Nanobody variants against a PemK-like, MazF-like toxin

The target is the PemK-like, MazF-like toxin of a type II toxin-antitoxin system from Bacillales.

Target sequence: MYVEIGDIFWFDVTYPSTGETETRPVVIIDIIDDTPVFATFATITGSNIKDFNDRFDKWKVPLFQWEHAGLEKGSYVKANCIAQVEASAFKKEDYIGKIHPYDLKNVNKKVEEFINSEEDPW

Starting nanobody, numbered sequentially along the chain: DVQLVESGGGLVQPGGSLRLSCAASGDIFGILLMGWYRQAPGKQRELVATITFLGGTNYADSVKGRFTISRDNAKNTVYLQMNSLRPEDTAVYYCNARKLINMSSTENYWGQGTLVTVSS

This is the structural model for those sequences.
């Protein structure tokens, strides 16, 4: 499967803290063109007013152009919830759309802040 | 594991330049950040420069404008171009890589260091 930076896919994400798997949108933020090809993604979550801790998560990045990207509701990228998988793990039928360039810029900035914080992911 | 091999250190006169290289090999999957630290005799190891997998750079104030970090992804190598060197830049320079070791953990890997001496 060919993937590009900024592509958004439905993907089965297994959370390290709980072991629970959820299908949710993820955005491709980096490609390592090796054998095999690897993709780095960050997870996308919807707005959730019921989760007070979620509101104050310093690693959330709002997607201002979420509808243009093909998402169904106001959405955030979790800049600390990043992972790397083989690009072949993504399926064409799971494609949602492409993140707007301005939103991607904001995501990348927050991911860099996360990396420099030296906090563990997830 | 990741192996980091530094090169390019040496003796140079004040005002001179050197370029350090750090080649990463082994299991390089998941490297988030690479960088250079230095340690002068009797002093603590200090950050010099870092570059993220997204290309963002960060510099210690003491080297801004004189040093430039860069990366060649095809060679899994980072470089430190050191210009306008001063005697206080004399130190052992260490390459560092911070790597994902699973979804929720990272680990730092260090090179053996390369000596830079700035002296007339």
């Amino acid at each position: 499967m060919y993937v590009e930076i900024g592509d958004i896919f439905w993907f089965d994400v297994t959370y390290p803290s709980t072991g629970e798997t959820e299908t949710r949108p993820v955005v491709i933020i980096d490609i390592i063109d090796d054998t095999p090809v690897f993709a780095t993604f960050a997870t996308i979550t919807g707005s959730n007013i019921k989760d007070f801790n979620d509101r104050f998560d310093k690693w959330k990045v709002p997607l201002f152009q979420w509808e243009h990207a093909g998402l169904e509701k106001g959405s955030y990228v979790k800049a600390n919830c990043i992972a790397q998988v083989e690009a072949s793990a993504f399926k064409k039928e799971d494609y949602i759309g492409k993140i707007h360039p301005y939103d991607l810029k904001n995501v990348n900035k927050k991911v860099e802040e996360f990396i420099n914080s030296e906090e563990d992911p997830w | 594991d990741v192996q980091l091999v530094e090169s390019g250190g040496g003796l140079v006169q004040p005002g001179g330049s050197l370029r350090l290289s750090c080649a990463a090999s082994g299991d390089i999957f998941g490297i988030l950040l690479m960088g250079w630290y230095r340690q002068a005799p009797g002093k603590q190891r200090e950050l010099v420069a870092t570059i993220t997998f997204l290309g963002g750079t960060n510099y210690a104030d003491s080297v801004k404008g004189r040093f430039t970090i860069s990366r060649d992804n095809a060679k899994n190598t980072v470089y430190l171009q050191m210009n306008s060197l001063r005697p206080e830049d004399t130190a052992v320079y260490y390459c560092n890589a911070r790597k994902l070791i699973n979804m929720s953990s990272t680990e730092n890997y260090w090179g053996q260091g390369t000596l830079v001496t700035v002296s007339s």

All structures and binding effects described here are computed predictions, and nothing has been measured.

1. The change is G56A in the binder's CDR2, where the glycine backbone hydrogen-bonds to target E112. The variant ranks far lower than the starting design, which remains the baseline. It cannot be placed reliably on the target. Since only a methyl group is added, the site may be cramped or may need a backbone shape that glycine adopts most easily.

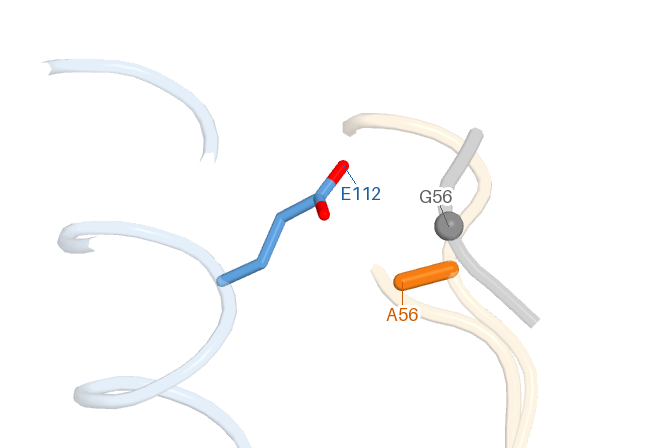
G56A beside target E112, with the old side chain in gray, the new one in orange and the target in blue. These views use one predicted model apiece and draw its polar contacts as dashes; a bond that most other predictions lack is treated as absent in the text.

2. This variant combines L32S in CDR1, F53L in CDR2, and R98K and S105A in CDR3. Binder F53 lies against target I29, D30, T40, V111 and I115, and R98 hydrogen-bonds to the target backbone at E118 and E119. Binder L32 only grazes target I82 and I115, as S105 does target D120 and P121. The calculation strongly disfavors the set. No dependable complex emerges, and the cause cannot be assigned to one change.

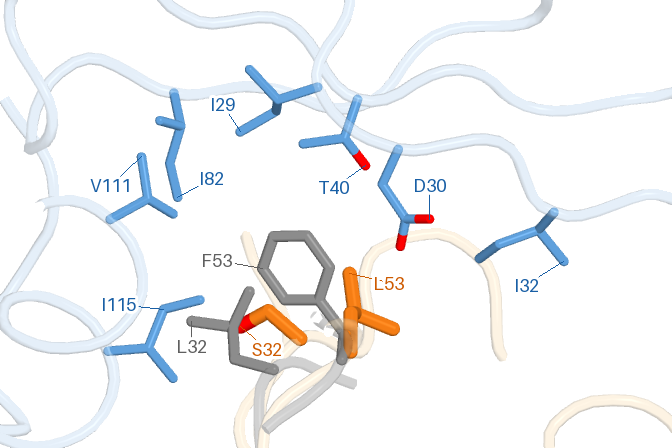
F53L and L32S with target I29, D30, I32, T40, I82, V111 and I115.

3. L33K replaces a CDR1 leucine that rests against target I115. The variant is a better predicted binder and becomes the baseline. K33 keeps the I115 contact and forms a salt bridge with target E118, as binder R98 now does too. Lysine probably suits this spot because its hydrocarbon stem can cover the isoleucine while its charged tip reaches the glutamate.

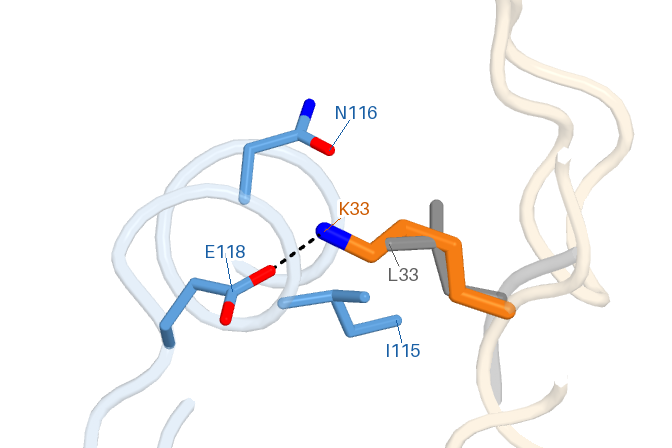
L33K with target I115, N116 and E118.

4. G55S adds a small polar side chain in CDR2, where the glycine only skims target E112. The change is predicted to be harmless but brings no gain, so the baseline keeps G55. Serine meets E112 just as faintly, which suggests there is room for it but little for it to do.

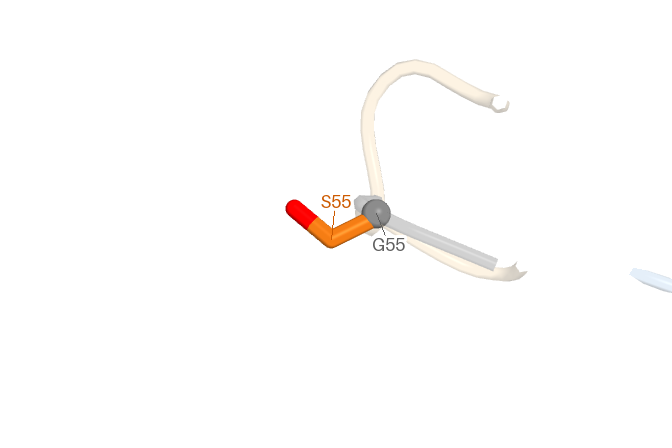
G55S, with no target residue near enough to be drawn.

5. F29T, G56K and S104I alter all three loops. In the baseline, binder F29 contacts target F38, the G56 backbone bonds to target E112, and S104 sits against target P16. This is a much poorer predicted binder, and it is dropped. Its position on the target is uncertain. Losing G56 is a plausible cause given variant 1, although it is not isolated here.

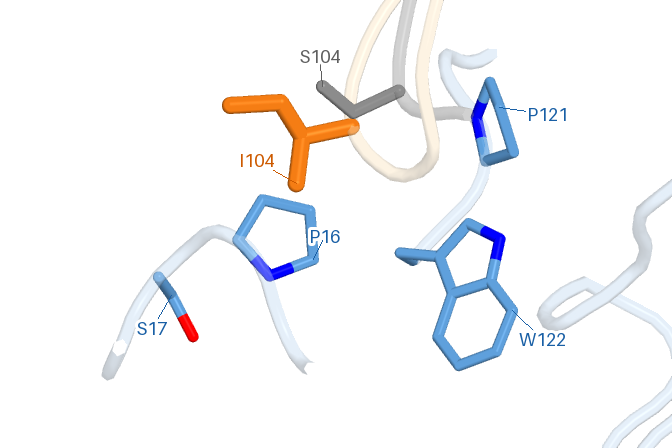
S104I with target P16, S17, P121 and W122.

6. Next come F29S, F53A and S104I. Binder F29 and S104 meet target F38 and P16 respectively, while F53 covers the largely nonpolar target patch of I29, D30, T40, V111 and I115. The variant ranks lower and is not kept. S29 and I104 retain their partners, but A53 merely brushes D30. Binder L54 gains contact with D30, and R98 loses its salt bridge to target E118. Uncovering the patch probably contributes to the decline.

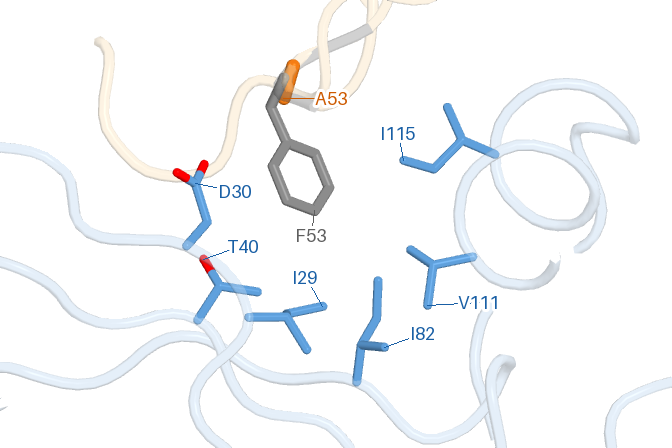
F53A with target I29, D30, T40, I82, V111 and I115.

7. L32S, L54Q and S105Q are made together. Binder L54, in CDR2, lies along a target helix at N108, V111 and E112, whereas L32 and S105 make only glancing contacts. The combination is predicted to be very harmful, and the baseline stands. No trustworthy binding arrangement is found. A polar amide may cover the helix less well than leucine, but L32S, shared with variant 2, could also be responsible.

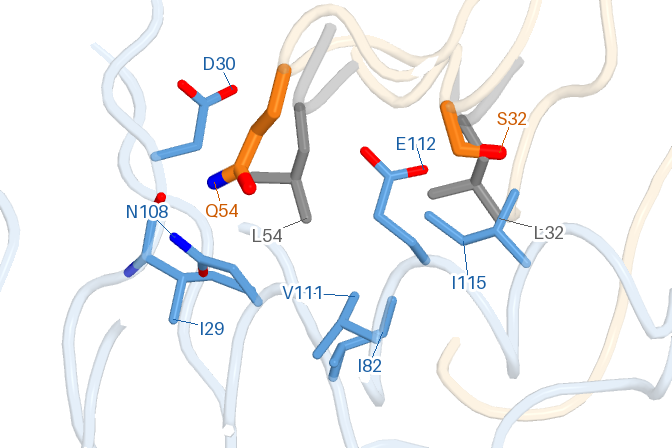
L54Q and L32S, laid onto the earlier design's pose, with target I29, D30, I82, N108, V111, E112 and I115.

8. The changes are F53L, L54M, L100F and S105A. Binder F53 and L54 cover the nonpolar patch and adjoining helix face, L100 in CDR3 leans on target P121, and S105 is marginal. The variant ranks far below the baseline. L53 reaches target D30 and I115 but not I29, T40 or V111. M54 keeps the helix contacts, F100 adds target I82, and binder R98 and T106 gain hydrogen bonds. Thinner packing at position 53 may outweigh these additions, though no change is tested alone.

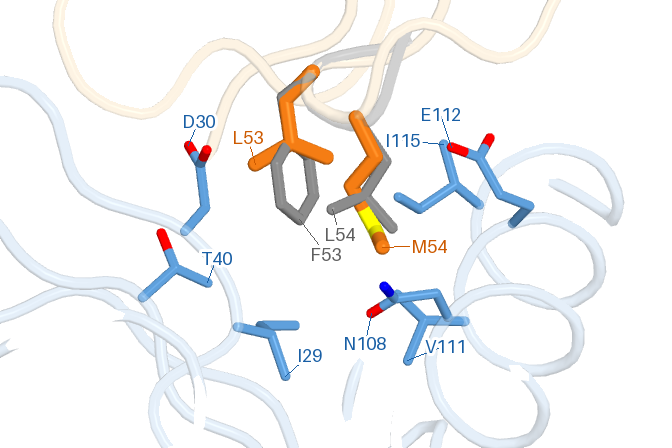
F53L and L54M with target I29, D30, T40, N108, V111, E112 and I115.

9. F29Y, F53Y, L54R and S104T enlarge the binder residues facing target F38, the nonpolar patch, the helix and target P16, respectively. The result is strongly disfavored by the calculation and is set aside. Y29 adds a hydrogen bond to target D34, and T104 shifts to target W122. Y53 retains only target D30 and I115, while R54 bonds to the backbone of target I29 but leaves V111 and E112. The new polar contacts apparently do not repay the lost packing.

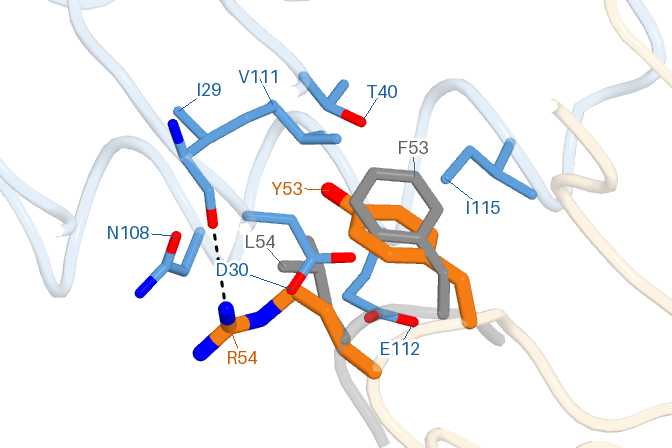
F53Y and L54R with target I29, D30, T40, N108, V111, E112 and I115.

10. This variant carries G30L, G55L, G56R and S104Q. The backbones of binder G30 and G56 hydrogen-bond to target Q84 and E112 respectively, with G55 close to E112 and S104 against target P16. It ranks far lower and is discarded. The modelled complex is too uncertain to yield contacts. Replacing G56 could be enough to explain this, so little is learned about the other positions.

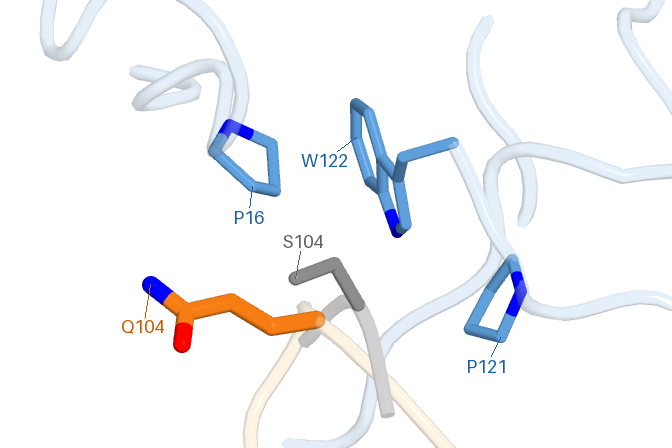
S104Q with target P16, P121 and W122.

11. G56H, on its own, puts a ring on the binder residue whose backbone bonds to target E112. The change is predicted to be very harmful, so glycine stays. As with alanine, the nanobody has no well-defined placement. Similar results from small and large side chains point to a need for glycine itself.

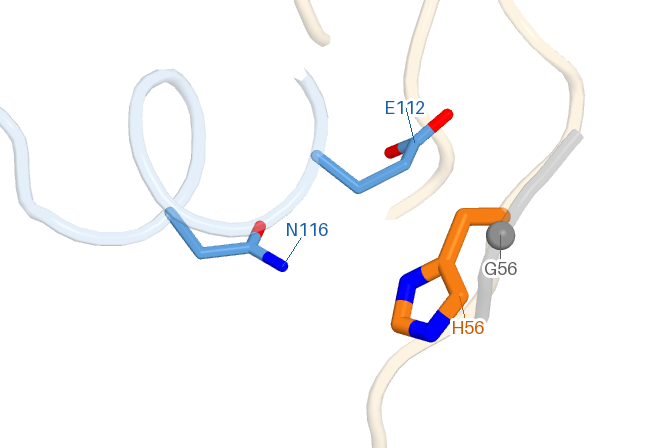
G56H with target E112 and N116.

12. F53Y adds a hydroxyl to the binder ring that contacts target I29, D30, T40, V111 and I115. The variant is a much poorer predicted binder than the baseline. Y53 holds on to only D30 and I115. Its neighbors are affected too, with binder T52 losing target I115 and L54 losing target V111. The hydroxyl probably fits badly in this mostly nonpolar site and displaces the loop.

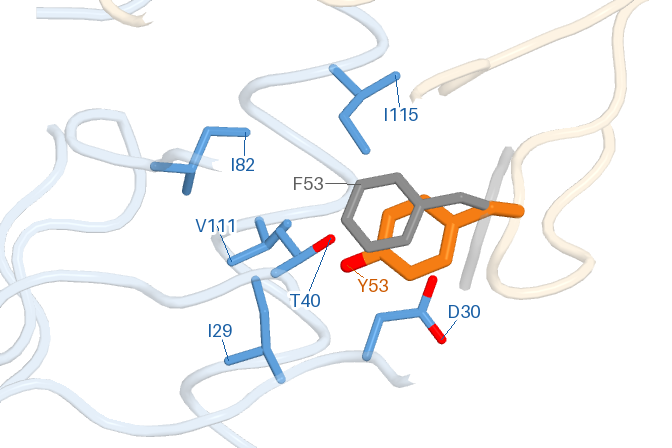
F53Y with target I29, D30, T40, I82, V111 and I115.

13. T50S removes a methyl group from a CDR2 residue that just reaches target N116. The ranking is essentially unchanged, and the baseline retains T50. S50 has no persistent target contact, so the light touch on N116 seems to matter little.

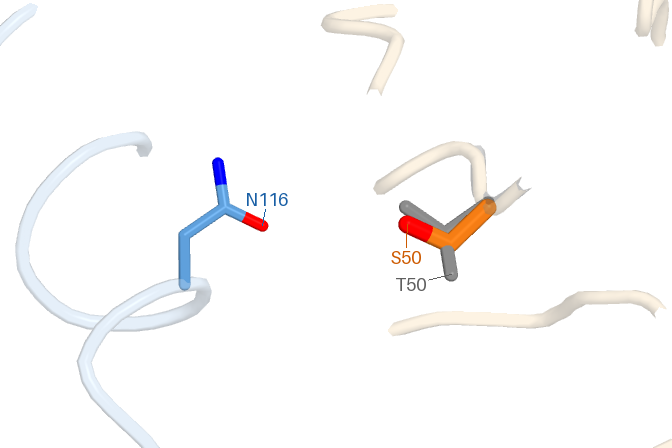
T50S with target N116.

14. I28N, T52F and M103I come together. Binder I28 has no stable target partner, while T52 hydrogen-bonds to target E112 and lies against I115. Binder M103 contacts target P16, A83 and W122, with a backbone hydrogen bond to W122. The calculation strongly disfavors the variant, and it is dropped. No reliable pose is available to inspect. Swapping a small hydrogen-bonding residue for a bulky ring at position 52 is a likely, but unproven, cause.

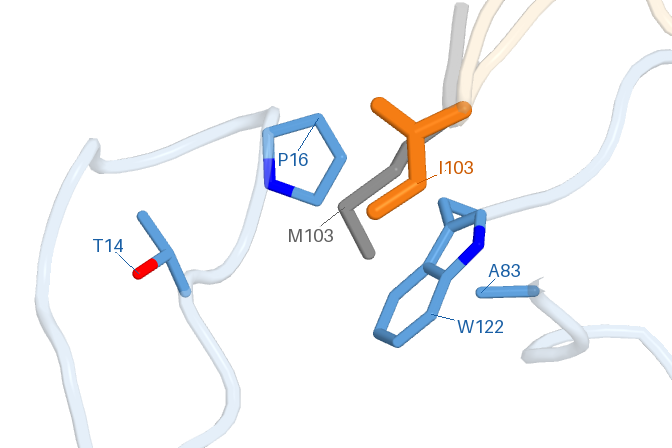
M103I with target T14, P16, A83 and W122.

15. The binder changes are F53L, M103I and N108H. F53 occupies the nonpolar patch, M103 meets target P16, A83 and W122, and the binder's own N108, in CDR3, has no lasting contact. This variant ranks higher, and all three changes enter the baseline. H108 hydrogen-bonds to target E118, L53 contacts target D30, T40 and I115, and I103 keeps target P16 and W122. Binder R98 gains a bond to the I115 backbone but loses a salt bridge to target D120, which gains a backbone bond from binder T106. The histidine may contribute, since the other two changes also occur in disfavored variants, but its effect is not isolated.

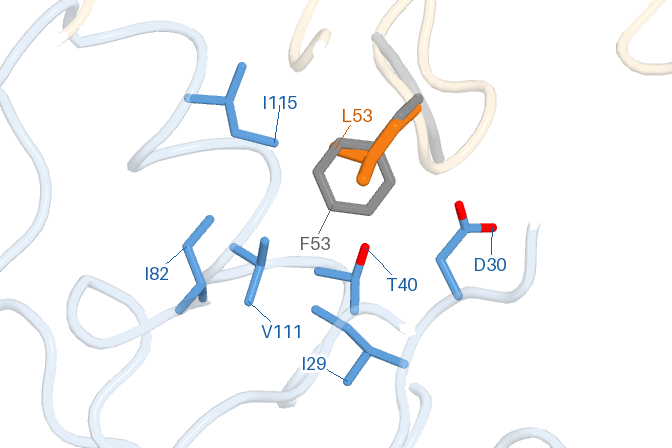
F53L with target I29, D30, T40, I82, V111 and I115.

16. I28T, F29S, N102G and S104G shrink side chains in CDR1 and CDR3. Binder I28 grazes target D34, F29 contacts target F38 and Q84, N102 has no regular partner, and S104 rests on target P16. The set is predicted to be helpful and is carried forward. S29 still meets F38, T28 and G102 make no steady contact, and G104 lightly skirts P16 and the target's tail, D120 to W122. Binder L32, L54 and T106 now settle against target I82, D30 and P121 respectively, while L53 loses target I115 and I103 loses target W122. Smaller residues may let the loops seat differently, though these mixed shifts do not fully explain the gain.

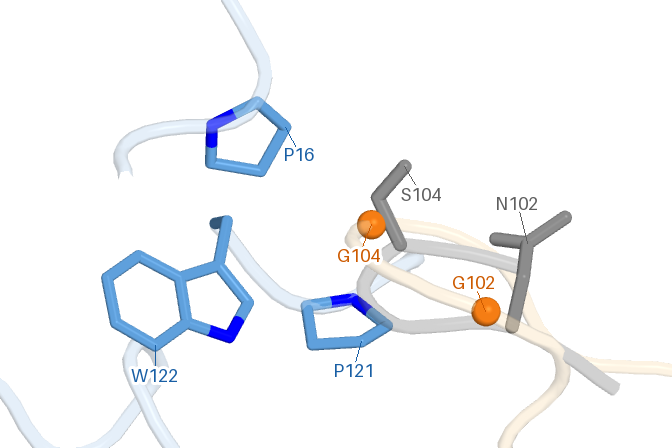
S104G and N102G with target P16, P121 and W122.

17. T28I and L53F restore starting residues, while I103P and S105P put prolines in CDR3. Binder L53 contacts target D30 and T40, I103 contacts target P16, and T28 and S105 touch little or nothing. The variant ranks far lower, leaving the baseline in place. F53 regains target I29, V111 and I115, and P103 trades P16 for a backbone bond to target W122. However, binder L54 loses D30, and framework K75 loses both a salt bridge to D30 and contact with target I32. Those losses or a stiffened CDR3 could account for the drop.

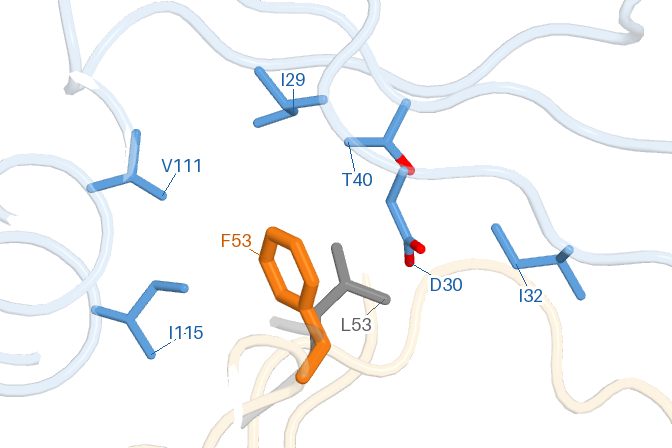
L53F with target I29, D30, I32, T40, V111 and I115.

18. This variant combines L53G, G55D, I103V and G104P. Binder L53 sits against target D30 and T40, and I103 against target P16, while both glycines make only faint contacts. It is a far poorer predicted binder and is not adopted. G53 scarcely reaches D30, and binder K75 loses target I32, although V103 contacts target P16, A83 and W122 and P104 meets P16. Removing the side chain at position 53 is a likely cost, and D55 may be repelled by nearby target E112.

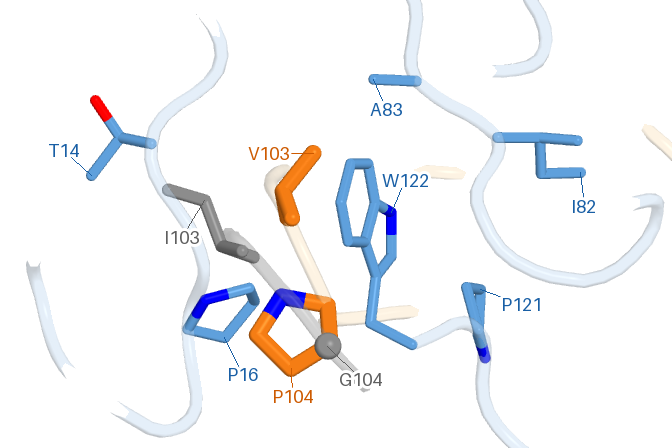
I103V and G104P with target T14, P16, I82, A83, P121 and W122.

The best design overall is variant 16, carrying I28T, F29S, L33K, F53L, N102G, M103I, S104G and N108H. It ranks far higher than the start, and its interface is predicted with confidence.

Final sequence: DVQLVESGGGLVQPGGSLRLSCAASGDTSGILKMGWYRQAPGKQRELVATITLLGGTNYADSVKGRFTISRDNAKNTVYLQMNSLRPEDTAVYYCNARKLIGIGSTEHYWGQGTLVTVSS

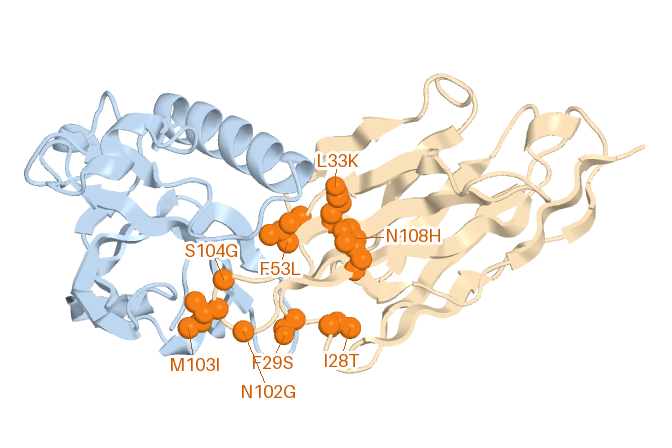
The whole final complex, with the target in pale blue, the binder in pale orange and side chains that differ from the start as orange spheres.

Against this target, the predictions favor a binder whose CDR2 fits closely along the helix from target N108 to I115. That means glycine at binder position 56, a small hydrogen-bonding residue such as threonine at 52, and nonpolar side chains at 53 and 54. Leucine fills both in the best design, though its merit over phenylalanine at 53 is never tested alone.

They also favor positive charges and hydrogen-bond donors facing the target's acidic residues: binder K33, R98 and H108 at target E118, T106 at target D120, and K75 at target D30. Of these, only L33K is shown to help by itself. Binder L32, L100 and I103 supply nonpolar contact with target I82, P121 and P16, and the G30 backbone bonds to target Q84. Small residues at binder positions 28, 29, 102 and 104 are favored as a group.

The clearest things to avoid are any replacement of binder G56 and a tyrosine at 53. Stripping position 53 to alanine or glycine, adding bulk at 52, making 54 polar and placing prolines in CDR3 are also suspect, although each is disfavored only in combination with other changes.